# Side-chain replacements in a minibinder against a surface-adhesin E family protein

The target is a surface-adhesin E family protein from an unclassified Acidisoma.

Target sequence: MKPHAASILLPLLALGPACHAHAASARQGGWQGLDVTGPIARYVDDTNIVRSGEDVILWRLQDFRDRVTVGGKRIRSIRYQVEYDCNAQLRRGLYYEMYSGHMAGGKLVGLSYAMDNWREVASGAGMRIACGFHEDTKNSVSLAEQPQ

Starting binder sequence: MTEEESEKLLKELFEILKNSDPSKVKFADDDDKPVSRATKIAFLAAIMVVFSDFDDVDIQEKVDKVEEYLKK

Co-folded model of the target and the binder:
């Protein structure tokens, strides 16, 4: 049975949970968890965010519960630099590293400088961290989901 | 992840991968054992599945489908 069903504090967090929610989030080794309950645990490095106008550049990490094999090479995490355009709600990857171990551990298996095109995302988890912290974005509620 | 979301992701993967530049993908052992274009493109597919931010996406399945497509 999963212990997260113990929602004991939910009623008490209604008024000021922002600081507690941030502190209670899954943080691991300097990485702030975004969504760590599924087969892919997703993180952001909130200590190295670079902001210039509507552009935000930060590092993200995705850690795989199950090993992924690509052309015979085994990876368990990807650490990557991503740029967000908070006004247009677009993002693109700039640089990627694949690692054999969890949380960018083990050995560097491969990397890519193949910069992605600007594109919308299916979910806004990383966008909310990149853009939601700046209150001045056009998304005054949570980041818009990208229905494609 | 719904079937509709999965199909949409795969379509996006194929569209982006058609125009991708795999020459910018490097592996740690490239000098010792050449890596095929198909493997480099599958690497990009894994990256893009990561970018989809779907909670329960099956990365291996999407990579496998891209690799299968590239063998045609």
């Amino acid at each position: 049975m999963k212990p997260h069903a113990a929602s004991i504090l939910l009623p008490l967090l209604a008024l000021g949970p922002a600081c507690h929610a941030h502190a209670a989030s899954a943080r691991q080794g300097g990485w702030q968890g975004l969504d760590v309950t599924g087969p892919i645990a997703r993180y952001v490095d909130d200590t190295n965010i670079v902001r210039s106008g509507e552009d935000v550049i930060l590092w993200r990490l995705q850690d795989f519960r199950d090993r992924v094999t690509v052309g015979g090479k085994r990876i368990r995490s990807i650490r990557y630099q991503v740029e967000y355009d908070c006004n247009a709600q677009l993002r693109r990857g700039l640089y990627y590293e694949m690692y054999s171990g969890h949380m960018a551990g083990g050995k560097l298996v491969g990397l890519s400088y193949a910069m992605d095109n600007w594109r919308e995302v299916a979910s806004g988890a990383g966008m909310r961290i990149a853009c939601g912290f700046h209150e001045d974005t056009k998304n005054s509620v949570s980041l818009a989901e990208q229905p494609q | 992840m719904t079937e509709e979301e999965s199909e949409k992701l795969l379509k996006e993967l194929f569209e982006i991968l058609k125009n991708s530049d795999p020459s910018k993908v490097k592996f740690a052992d490239d000098d010792d054992k050449p890596v095929s274009r198909a493997t480099k493109i599958a690497f990009l597919a894994a990256i893009m599945v990561v970018f989809s931010d779907f909670d329960d996406v099956d990365i291996q399945e999407k990579v496998d489908k891209v690799e299968e497509y590239l063998k045609k």

All structures and binding changes here come from a computational model judging predicted interfaces, not from measurement.

## Ile59Leu

Replacing Ile59 in the binder's third helix with leucine is predicted to weaken binding. Isoleucine rests against the target's Ile40, Phe64 and Val68, whereas leucine misses Ile40. Binder Asp53 also loses its salt bridge to target Arg42. Since the side chains are isomers, this hydrophobic patch probably responds to shape. The starting design remains the current lead.

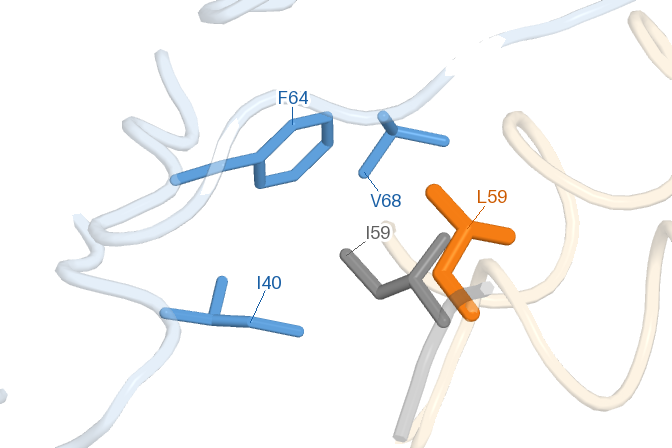
Ile59Leu beside target Ile40, Phe64 and Val68, with the old side chain gray, the new one orange and target residues blue. Here and below, any dashes link polar atoms that lie close in one sampled model; the text follows the consensus of the predictions, so the two can differ.

## Phe54Tyr

Phe54Tyr, in the loop between the binder's second and third helices, is expected to enhance affinity. The replacement adds a hydroxyl to the ring, yet either residue makes the same backbone hydrogen bond with target Arg42, so the contacts do not explain the gain. This mutant becomes the current lead.

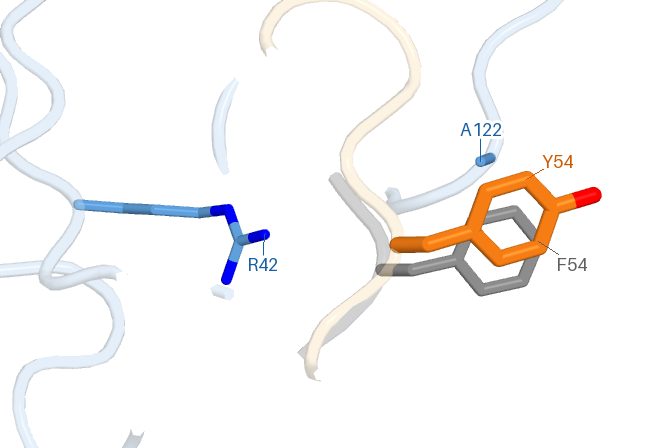
Phe54Tyr with target Arg42 and Ala122.

## Gln60Arg

With Gln60Arg in the third helix, binding is predicted to weaken. Glutamine lies against target Val68 and hydrogen bonds to the backbone of target Thr69, while arginine only grazes Thr69. The longer, charged side chain seems unable to place a donor where the amide did. A new contact between binder Tyr54 and target Ala122 does not compensate, and Gln60 stays.

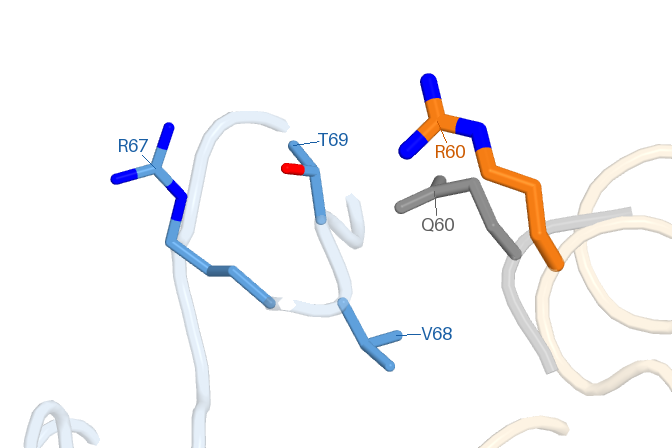
Gln60Arg near target Arg67, Val68 and Thr69.

## Asp55Glu

The loop replacement Asp55Glu leaves predicted affinity essentially unchanged. Aspartate has mixed surroundings, forming a salt bridge with target Arg42 while sitting near the like charge of target Asp35. Glutamate stays near Asp35 and loses the bridge, which suggests that this particular bridge contributes little. The current lead keeps Asp55.

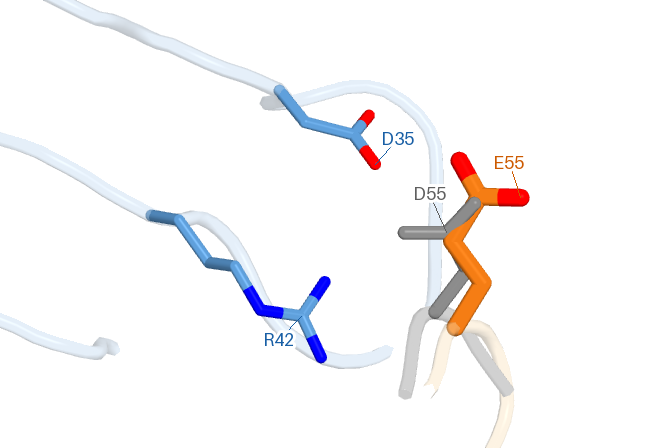
Asp55Glu alongside target Asp35 and Arg42.

## Phe43Met

In the second helix, Phe43Met is predicted to strengthen binding. Phenylalanine touches the target's Val70, Lys73, Ile75, Met98 and Val109. Methionine keeps Val70, Ile75 and Met98, and binder Asp55 gains a backbone hydrogen bond with target Arg42. A flexible, unbranched chain may settle into this hydrophobic patch more comfortably than a rigid ring, despite having fewer neighbors. Met43 joins Tyr54 in the current lead.

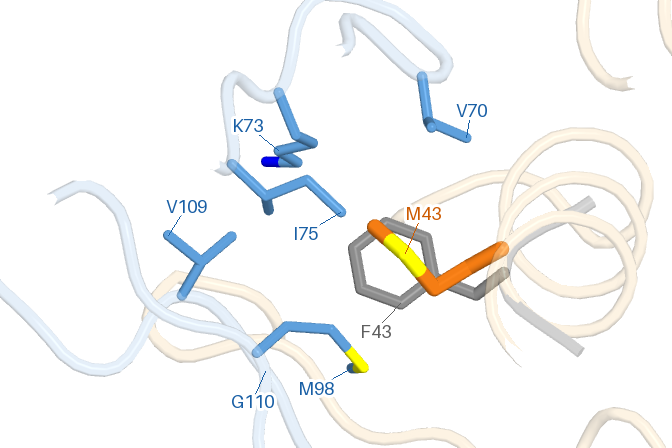
Phe43Met among target Val70, Lys73, Ile75, Met98, Val109 and Gly110.

## Ile47Leu

One helical turn along, Ile47Leu is expected to reduce affinity sharply. Isoleucine sits against target Tyr96 and Met98, but leucine finds no lasting partner. The binder shifts, and although its Ala28 now presses on target Val109, its Val50 leaves target Phe64 and Ile78. Isoleucine's branch near the backbone apparently helps seat the helix, so even a conservative replacement can have distant effects. Ile47 is retained.

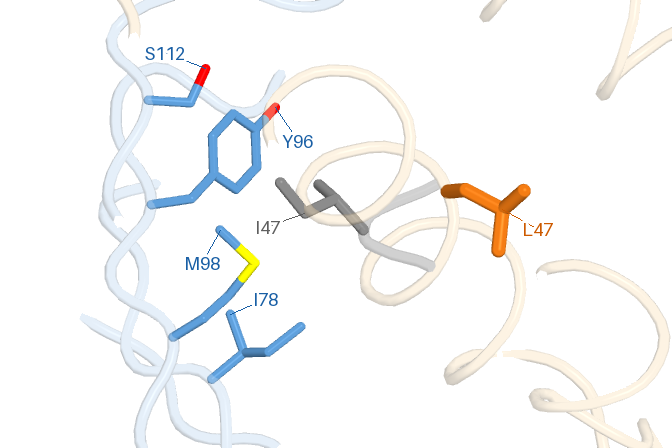
Ile47Leu with target Ile78, Tyr96, Met98 and Ser112.

## Val25Phe

The Val25Phe mutant, altered in the binder's strand, is predicted to bind much more weakly. Valine only brushes target Leu111 and Ser112, while phenylalanine leans on target Ser112 and Ala114. The binder moves, making some new contacts but pulling its Met43 off target Val70, Ile75 and Met98. The ring probably cannot fit without displacing the rest of the interface, and the current lead keeps valine.

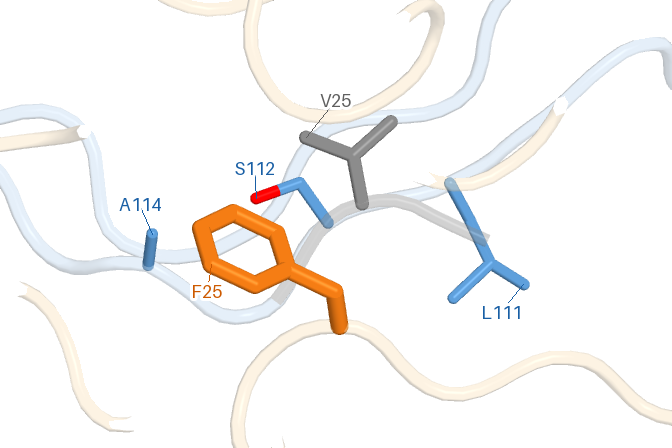
Val25Phe next to target Leu111, Ser112 and Ala114.

## Asp53Ile

A large reduction in affinity is expected from Asp53Ile, in the loop after the second helix. Aspartate forms salt bridges with the target's Arg42 and Arg60, hydrogen bonds to its Gln62 and touches its Ser123. Isoleucine merely skims target Arg119, and binder Val50 and Phe51 lose some packing. The likely cause is that a hydrocarbon offers this basic site neither a charge nor a hydrogen bond acceptor. The mutant is dropped.

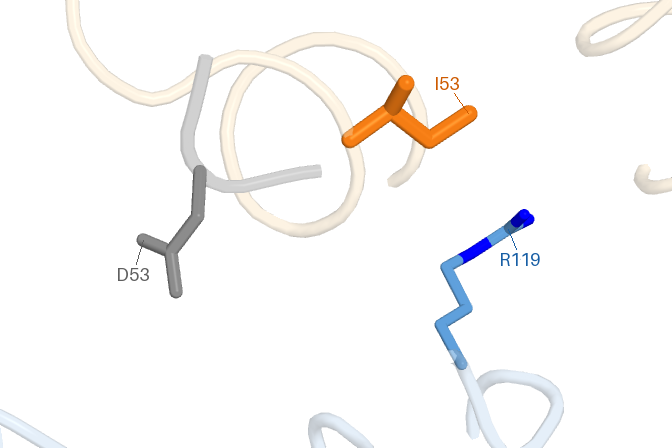
Asp53Ile near target Arg119, with the old binder superimposed on the new pose.

## Tyr54Phe

Tyr54Phe restores the original loop residue, now alongside Met43, and is predicted to weaken binding greatly. Phenylalanine keeps the backbone hydrogen bond with target Arg42 and adds contact with target Ala122. However, the binder repositions, and its Lys24, Phe27 and Met43 lose target Ala114, Val109 and Val70, respectively. Tyrosine is thus favored in both backgrounds, although no contact reveals what its hydroxyl does. Tyr54 stays.

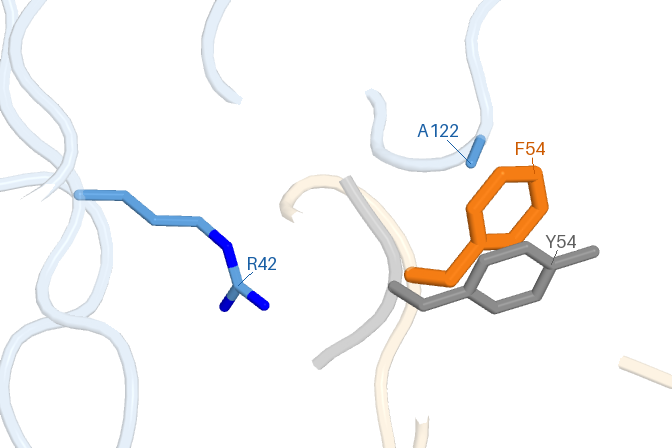
Tyr54Phe beside target Arg42 and Ala122.

## Phe27Gln

In the binder's strand, Phe27Gln is expected to reduce affinity substantially. The ring lies against target Lys73 and Val109, whereas glutamine holds no stable contact. The binder sits differently, and its Lys26 loses the backbone-to-backbone hydrogen bond with target Leu111. Nonpolar packing by the ring plausibly steadies the pairing between binder and target strands. Phe27 is kept.

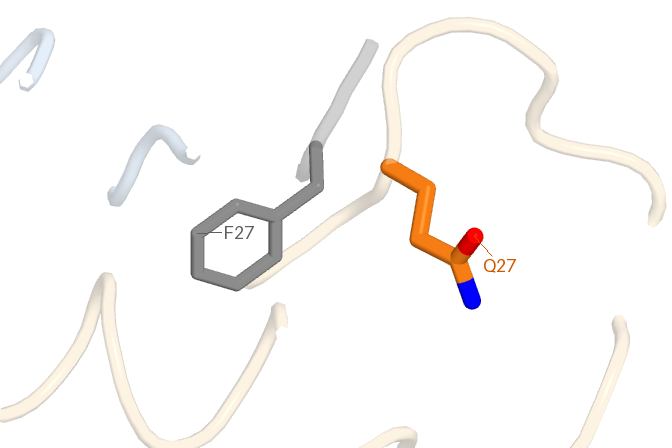
Phe27Gln with the old binder overlaid on the new pose and no target residue near enough to draw.

## Val57Ile

Binding is predicted to weaken markedly with Val57Ile, in the loop before the third helix. Both residues make only glancing contact with target Ile40. Elsewhere, binder Met48 leaves target Asp116, and binder Asp55 loses its backbone hydrogen bond with target Arg42. The local contacts do not explain so large an effect from one added carbon. Valine remains in the current lead.

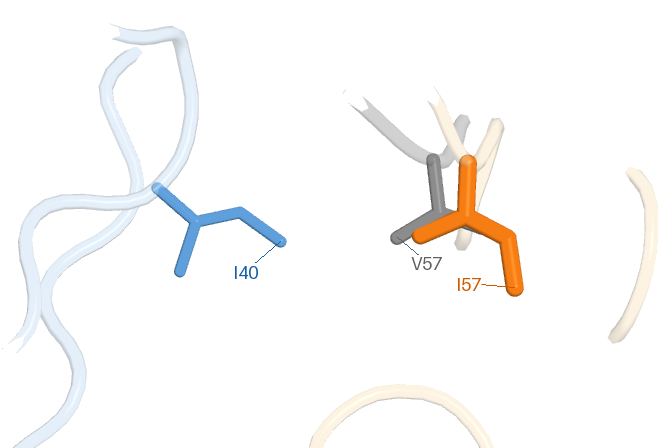
Val57Ile with target Ile40.

## Asp53Gln

Asp53Gln puts a neutral amide in the binder's loop and is expected to reduce affinity. The salt bridges to target Arg42 and Arg60 and the hydrogen bond to target Gln62 give way to a faint touch on target Ala122. Together with Asp53Ile, this suggests that the site needs a negative charge, perhaps on a short side chain, and that polarity alone is insufficient. Aspartate is retained.

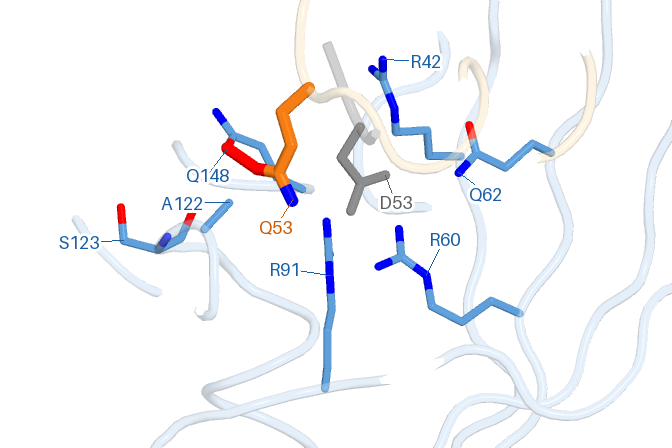
Asp53Gln amid target residues including Arg42, Arg60, Gln62, Arg91, Ala122 and Ser123.

## Met43Ile

The second-helix replacement Met43Ile is predicted to weaken binding severely. Methionine spans target Val70, Ile75 and Met98, but isoleucine reaches only Val70. Target Arg42 also loses its salt bridge with binder Asp53 and its backbone hydrogen bond with binder Asp55. Phenylalanine, methionine and isoleucine are all hydrophobic, so methionine's advantage probably lies in combining reach with flexibility. It stays in the current lead.

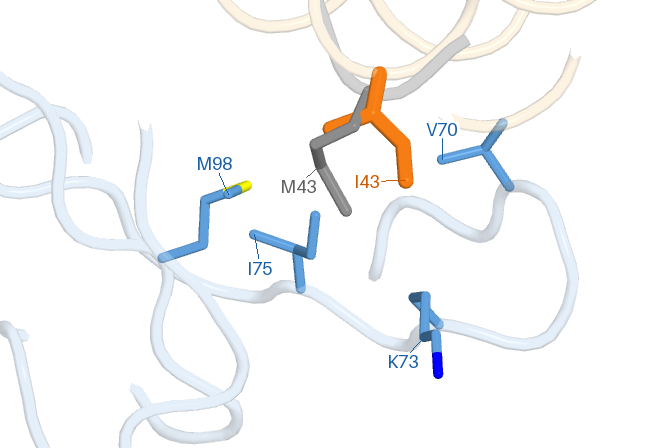
Met43Ile with target Val70, Lys73, Ile75 and Met98.

## Asp56Glu

Lengthening the binder's loop residue through Asp56Glu is expected to reduce affinity. Aspartate has no persistent contact with the target, and glutamate scarcely reaches target Pro39. These contacts leave the result unexplained, though the loop's own conformation may prefer the shorter residue. The replacement is not carried forward.

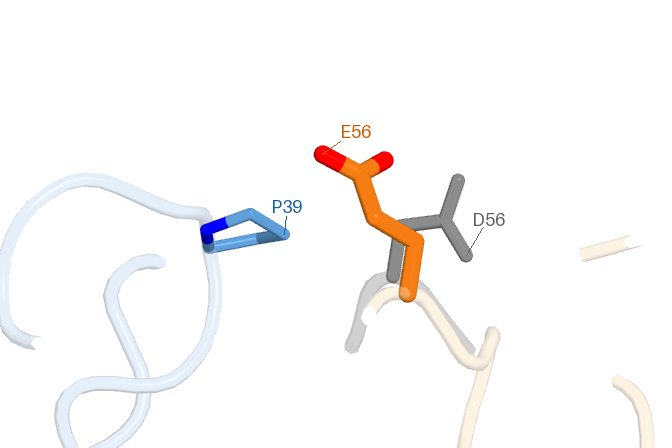
Asp56Glu near target Pro39.

## Leu44Asn

Weaker binding is predicted for Leu44Asn, in the second helix. Leucine lightly touches target Ser112 and Ala114, while asparagine hydrogen bonds to Ser112. An amide must shed water to enter an interface, and the new bond may not repay that cost. Asparagine also tends to be a poorer helix former. The current lead keeps Leu44.

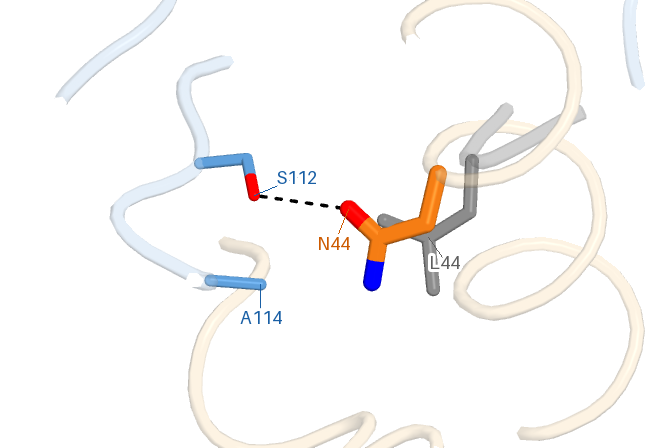
Leu44Asn beside target Ser112 and Ala114.

## Tyr54Ser

Tyr54Ser removes the ring from this loop position and is expected to reduce affinity steeply. The backbone hydrogen bond with target Arg42 fades to a marginal contact, and binder Asp55 loses its own backbone bond to that arginine. Binder Val50 and Gln60 also part from target Ile78 and Val68, respectively. Since neither serine nor phenylalanine matches tyrosine, the loop appears to need the ring and hydroxyl together. Tyrosine is kept.

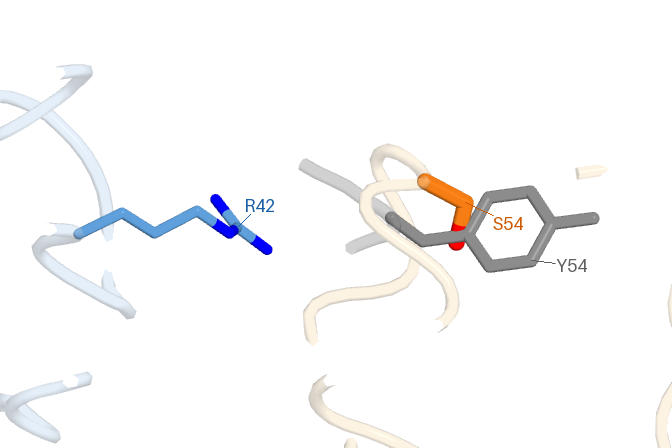
Tyr54Ser with target Arg42.

## Ser52Leu

At the end of the second helix, Ser52Leu is predicted to strengthen binding. Serine hardly engages target Arg91 and Ala122, whereas leucine makes a backbone hydrogen bond with Arg91. Binder Phe51 trades target Tyr80 for Tyr96, and binder Asp55 gives up its backbone bond with target Arg42, so that bond seems dispensable. Leucine's side chain cannot hydrogen bond and presumably acts indirectly, perhaps by steadying the helix end. This mutant becomes the current lead.

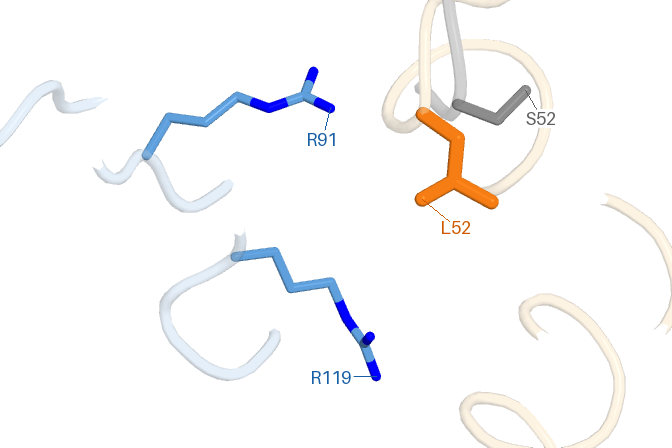
Ser52Leu alongside target Arg91 and Arg119.

## Phe43Met, Ser52Leu and Phe54Tyr together

The best design overall carries these three replacements and is predicted to bind far more strongly than the starting design.

Final binder sequence: MTEEESEKLLKELFEILKNSDPSKVKFADDDDKPVSRATKIAMLAAIMVVFLDYDDVDIQEKVDKVEEYLKK

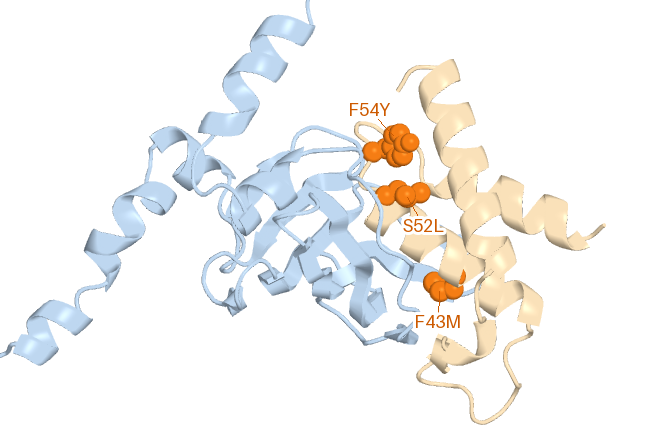
The whole final complex, with the target pale blue, the binder pale orange and the side chains from Phe43Met, Ser52Leu and Phe54Tyr as orange spheres.

## What this target wants from a binder

The predictions favor closely fitted hydrophobic side chains over the target's strands. On the binder, these are a flexible methionine at 43 for target Val70, Ile75 and Met98, isoleucine at 47 for target Tyr96 and Met98, and isoleucine at 59 for target Ile40 and Phe64. Binder Val50 and Phe51 also pack extensively, though neither is varied. Binder Lys24, Lys26 and Ala28 pair through their backbones with target Tyr113, Leu111 and Val109, an arrangement apparently helped by a small residue at binder position 25 and an aromatic ring at 27.

At the polar sites, the predictions favor binder Asp53 facing target Arg42 and Arg60, flanked by leucine at 52 and tyrosine at 54, and binder Gln60 bonding to the backbone of target Thr69. They argue against neutralizing position 53, exchanging isoleucine for leucine at 47 or 59, placing an amide at 27 or 44, and enlarging residues 25, 56 or 57, however little those touch the target.